Researcher: The target is an archaeal sulfurtransferase of the TusA family: MPDRGEGFPRPTKTLDCIGLYCPEPVFRTREEISMVQVGQVLEVLADDPAFESDMRSWAKHSGHEVLSVEKVDGKFRFLIRRIM

The starting minibinder is: PSEEEEREERREFRRELLRLYREMRKLFLIYLRNEGDPDFDKILEELRKLRKKKDDLKERFRRDRSRFDEKFIEKAEAYLRTMDNFLEYILREQ

Predicted complex (target, then binder):
Amino acid sequence: MPDRGEGFPRPTKTLDCIGLYCPEPVFRTREEISMVQVGQVLEVLADDPAFESDMRSWAKHSGHEVLSVEKVDGKFRFLIRRIM
Amino acid sequence: PSEEEEREERREFRRELLRLYREMRKLFLIYLRNEGDPDFDKILEELRKLRKKKDDLKERFRRDRSRFDEKFIEKAEAYLRTMDNFLEYILREQ
Repeated sequence: MPDRGEGFPRPTKTLDCIGLYCPEPVFRTREEISMVQVGQVLEVLADDPAFESDMRSWAKHSGHEVLSVEKVDGKFRFLIRRIM
Repeated sequence: PSEEEEREERREFRRELLRLYREMRKLFLIYLRNEGDPDFDKILEELRKLRKKKDDLKERFRRDRSRFDEKFIEKAEAYLRTMDNFLEYILREQ
């Protein structure tokens, strides 16, 4: 399906966390983002209602860049770029 | 125990489990953000207290499992597994 985000680099990898409860998607994102190259984009999919709040809080403290957050039909699509 | 009393007991257990899960999630997120926080020992102490509550809820769930509907059983097992994984990750590293 087409991505409708503005200023959207293509993600290098997709992490599927649909069906997982927070904070597990955050923990998996923390592990996975260390495995992409600096400057690359990780896409994270999740549907726990707490996901956006938890992820934004973690990303802020970790220093990685949140590029976009979309929510469609109760599912979040989070694009985050690895910094350093 | 009446059908209504059993229904209320199941609702109370659901509330207790969700409340514990929210508390533990908050502490785990604080841990993930800030491993060098001066309050780290306080977080670990609180997690140990919550682990005791989780162990109690886990045993009560095991004992009364058949009284819950399949949808709740699946959710409760996921919550308990998630809490076990986080506790193992955080407390084993100490």

Modeller: However plausible they seem, all structures and binding effects here are computed, not measured.

Researcher: Binder L29, in helix 1, lies against target P23, V26 and D54. Characterise the effect of L29→F.

Modeller: Predicted binding is essentially unaltered, so L29 stays. The ring keeps P23 and D54 but loses V26. Nearby contacts come and go, perhaps cancelling out.

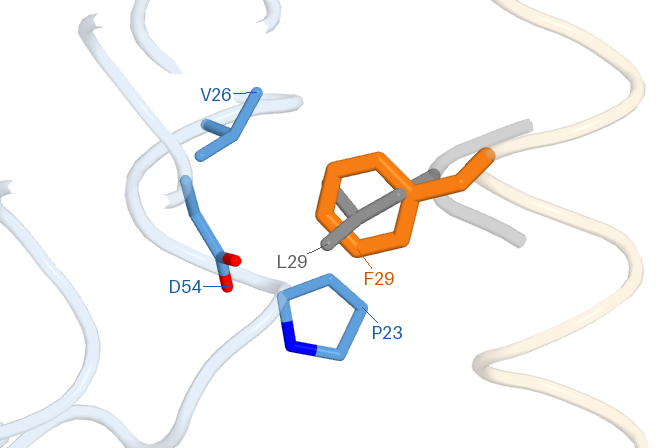
L29→F beside target P23, V26 and D54, with the old side chain gray, the new one orange and target residues blue. Here and below, any dashes link polar atoms that lie close in one sampled model; only those that persist from model to model count as bonds in the text.

Researcher: Binder F28, also in helix 1, rests on target P23. Where does F28→H stand?

Modeller: Behind the starting design in predicted binding, so it is dropped. The mutant has no reliable placement on the target. A polar ring may sit poorly against proline's nonpolar surface.

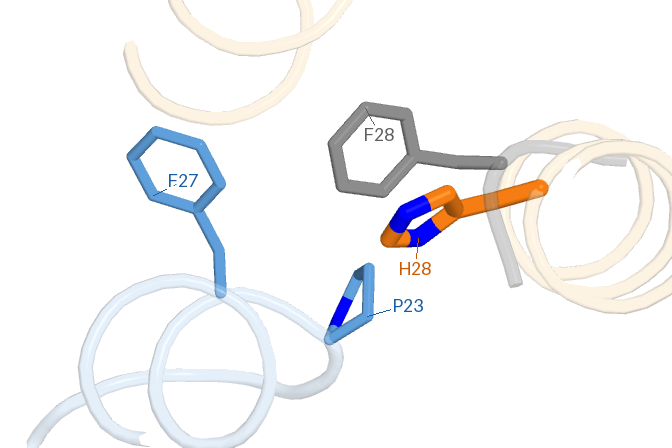
F28→H laid onto the earlier design's pose, with target P23 and F27.

Researcher: What verdict would you give F28→G, removing that ring from beside target P23?

Modeller: Favourable; predicted binding goes up, and this becomes the working design. Glycine makes no lasting contact, but in binder helix 3, T82 now meets target Y21 and N85 hydrogen-bonds to target E24. Removing bulk may let the helices settle closer, which histidine would not allow.

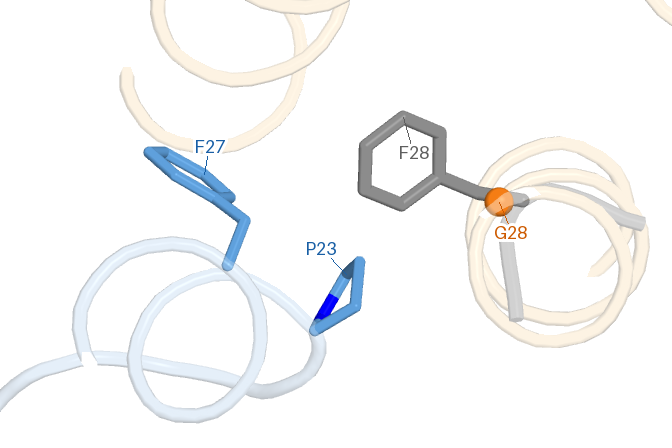
F28→G with target P23 and F27.

Researcher: Binder L32, in helix 1, touches target V26, F27 and R30, and its backbone hydrogen-bonds to W58. How would binding shift with L32→H?

Modeller: It is predicted to weaken sharply, so leucine stays. No dependable pose emerges. This largely hydrophobic patch probably suits a branched hydrocarbon better than a polar ring that needs hydrogen-bond partners.

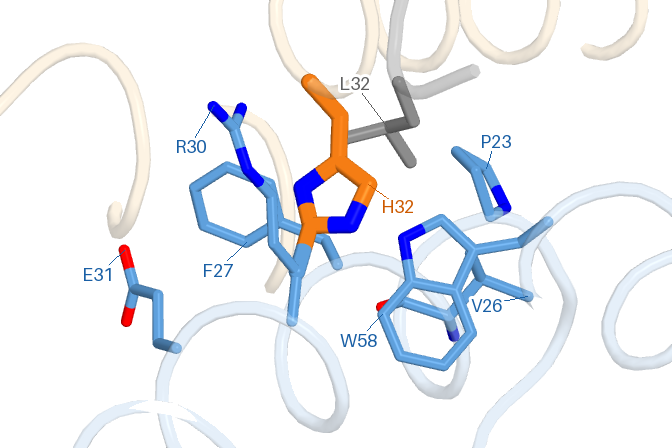
L32→H with target P23, V26, F27, R30, E31 and W58.

Researcher: Binder R25, in helix 1, lies along target C22 and P23 and forms a salt bridge with D54. Would R25→V make binding worse or better?

Modeller: Worse, by prediction, and R25 is kept. The mutant's position on the target is uncertain. Valine lacks both the reach and the positive charge to pair with D54, which may explain the loss.

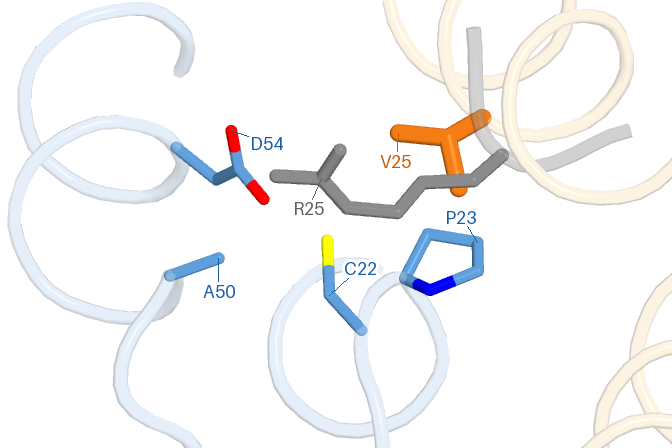
R25→V with target C22, P23, A50 and D54.

Researcher: Binder F86, in helix 3, contacts target P23 and F27. Is F86→T bad news?

Modeller: No, it's good news for predicted binding, and it joins F28→G in the working design. Threonine still touches F27. Binder Y31 now reaches target F27, L32 nestles against target W58, and the R33 backbone hydrogen-bonds to target H61, though binder Y89 loses its hydrogen bond to target R30. A smaller side chain seems to let helix 1 fit more closely.

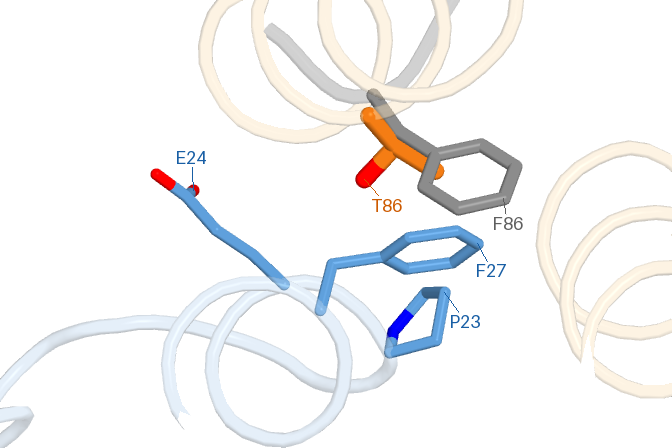
F86→T with target P23, E24 and F27.

Researcher: Binder N34, in a loop, only grazes target H61. What is the effect of N34→T?

Modeller: Modelled binding hardly moves, and N34 remains. Threonine has no persistent contact, but there was probably little to lose.

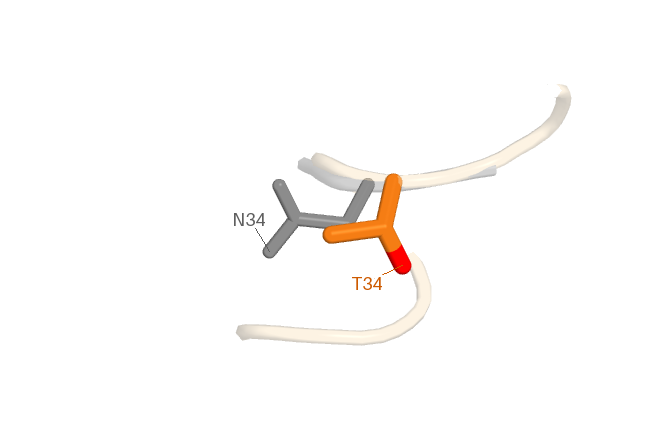
N34→T, with no target residue close enough to draw.

Researcher: Binder R92, in the tail after helix 3, forms a salt bridge with target E31. Where does R92→K stand?

Modeller: About level with the working design in the predictions, and it is not adopted. Lysine keeps the charge but loses the bridge, suggesting that this pairing adds little.

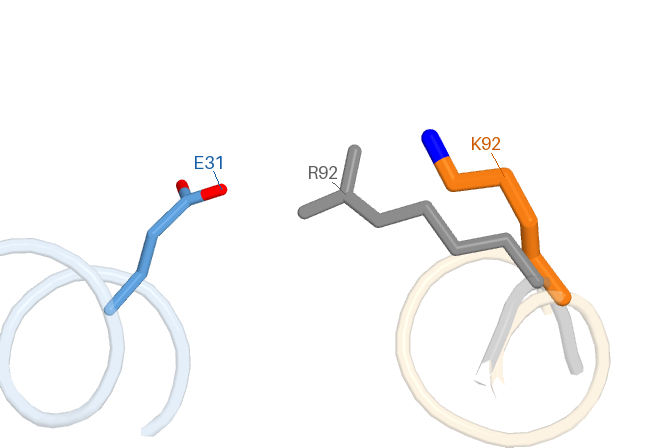
R92→K with target E31.

Researcher: Binder N85, in helix 3, both leans on target E24 and hydrogen-bonds to it. Your verdict on N85→S?

Modeller: Unfavourable; predicted binding goes down, so N85 stays. Serine keeps a hydrogen bond to E24 but loses the packing, which may be what matters. Binder R92 also loses its bridge to target E31, though that seemed dispensable.

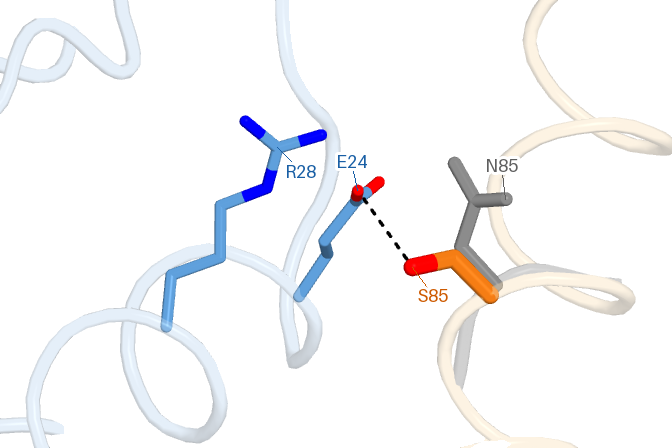
N85→S with target E24 and R28.

Researcher: Binder E35, in a loop, makes a salt bridge with target R30. How would binding shift with E35→S?

Modeller: It is not expected to shift much, and E35 is retained. Serine has no stable contact with the target. Exposed salt bridges often gain little over contact with water, which may apply here.

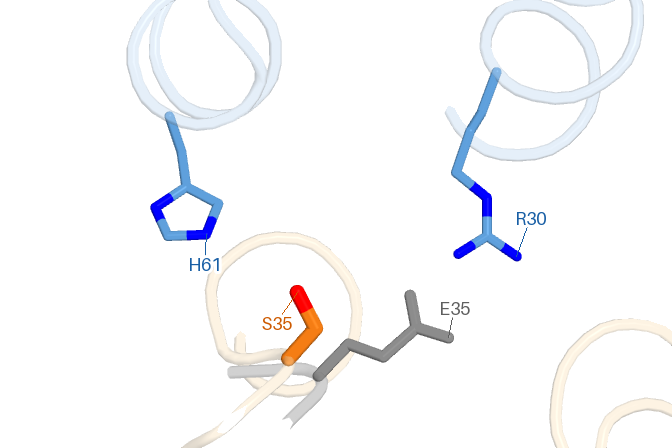
E35→S with target R30 and H61.

Researcher: Binder E93, in the tail, also pairs with target R30. Would E93→Q be worse or better?

Modeller: Neither, as modelled, so the working design stands. Uncharged glutamine just brushes R30, and binder Y89 loses a hydrogen bond to target E31. This charge pair also looks optional.

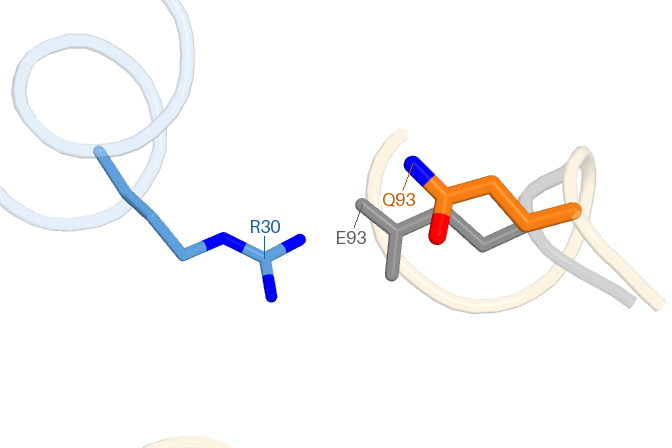
E93→Q with target R30.

Researcher: Binder T82, in helix 3, sits against target Y21. Is T82→S bad news?

Modeller: No, predicted binding improves greatly, and the working design takes it on. Serine fits against target Y21 and E24, hydrogen-bonding to the Y21 backbone and to E24. The binder's own Y21 trades its hydrogen bond to the target C22 backbone for one to D48, and now packs against C22. Binder R25 gains target A50, while it and L29 leave P23. Shedding threonine's methyl group probably lets the hydroxyl reach its partners.

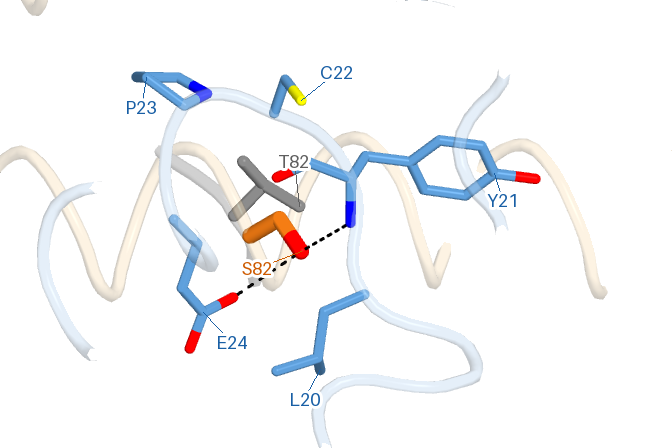
T82→S with target L20, Y21, C22, P23 and E24.

Researcher: Binder A78, a turn earlier in helix 3, also touches target Y21. Characterise A78→G.

Modeller: Predicted binding suffers badly, and alanine stays. Glycine scarcely reaches that tyrosine. Binder Y21 loses its packing with target Y21 and C22 and its bond to D48, returning to the C22 backbone. The methyl group probably supports this arrangement, and glycine may also loosen the helix.

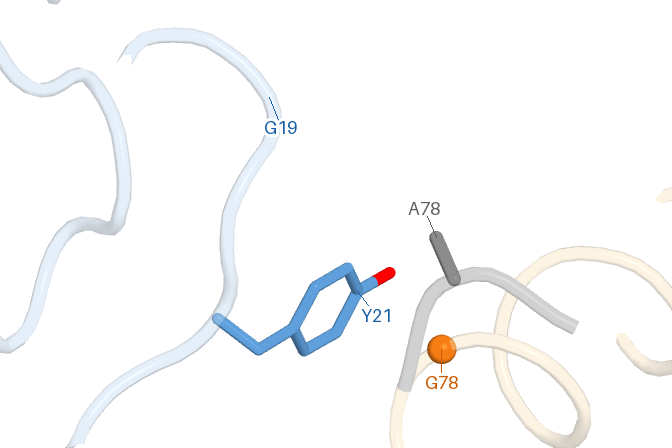
A78→G with target G19 and Y21.

Researcher: Binder E3, early in helix 1, has no regular target contact. Where does E3→L stand?

Modeller: Roughly level with the working design in predicted binding, and it is not kept. Leucine does not engage the target either, presumably being too far away.

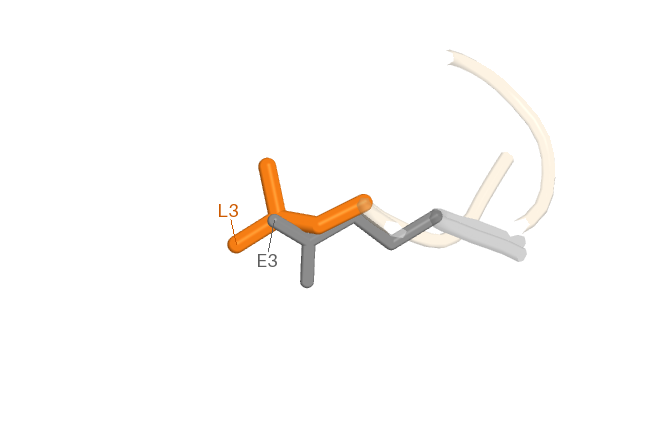
E3→L, with no target residue near enough to show.

Researcher: Binder N85 still packs against target E24 and hydrogen-bonds to it. What is the verdict on N85→A?

Modeller: Neutral; predicted binding is about flat, and N85 remains. Alanine keeps the packing without the hydrogen bond, the reverse of serine, so packing may count for more. The comparison is imperfect, because binder S82 now also bonds to E24, and it was absent from the N85→S mutant.

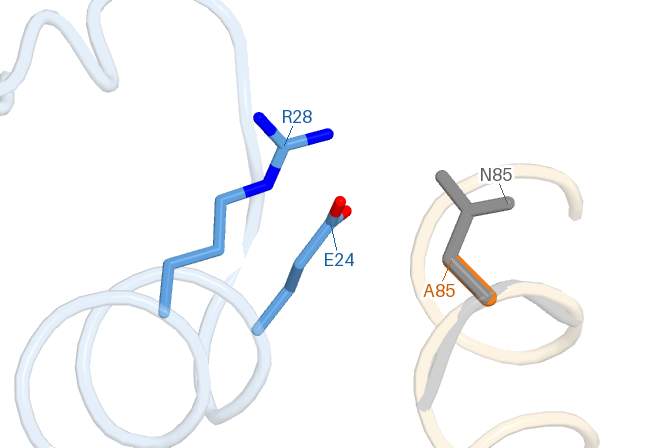
N85→A with target E24 and R28.

Researcher: Binder L29 now touches only target D54. How would binding shift with L29→I?

Modeller: It is predicted to weaken markedly, so leucine is kept. Isoleucine adds target P23 and V26, but binder M24 loses target P23, Y31 loses target F27, and S82 moves its hydrogen bond from the backbone of target Y21 to that of C22. Branching next to the backbone may nudge the helices out of place. Phenylalanine lacks that branch and was tolerated, though in an earlier design.

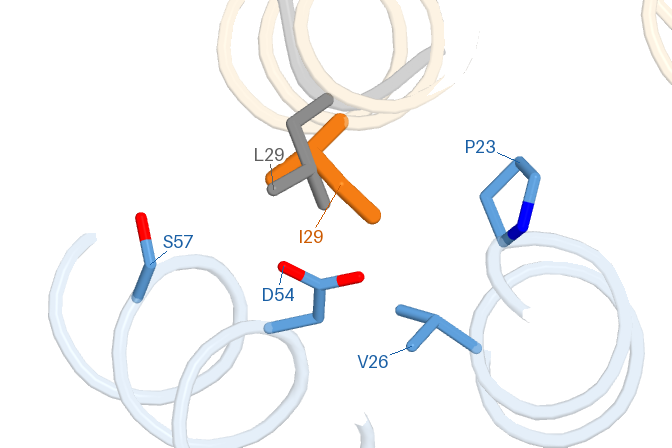
L29→I with target P23, V26, D54 and S57.

Researcher: Which design is best overall?

Modeller: F28→G+F86→T+T82→S, with a confidently modelled interface and far better predicted binding than the start. Its sequence is: PSEEEEREERREFRRELLRLYREMRKLGLIYLRNEGDPDFDKILEELRKLRKKKDDLKERFRRDRSRFDEKFIEKAEAYLRSMDNTLEYILREQ

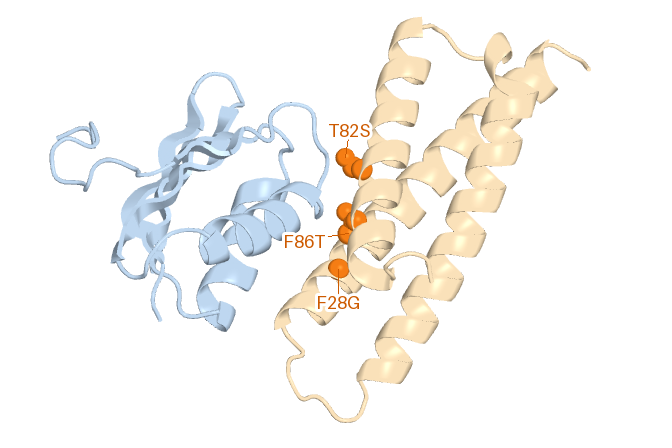
The final complex, with the target pale blue, the binder pale orange and side chains that differ from the start as orange spheres.

Researcher: What does this target want from a binder?

Modeller: The predictions favour a close fit around the target's Y21–P23 loop and the helix after it. On binder helix 1, they favour hydrophobic leucine at 32 against target V26, F27, R30 and W58, long, positive arginine at 25 for target D54, and leucine at 29. Binder Y21 meets target Y21, C22 and D48, while Y31, Y89 and I90 gather at target F27, though none of these was varied.

On helix 3, they favour alanine at 78 against target Y21, serine's small hydroxyl at 82 for the target Y21 backbone and E24, and a side chain at 85 that packs against E24. Glycine at 28 and threonine at 86 do better than phenylalanine, apparently by making room.

The predictions argue against histidine at 28 or 32, valine at 25, isoleucine at 29, glycine at 78 and serine at 85. The outlying salt bridges from binder 35, 92 and 93 each seem to matter little.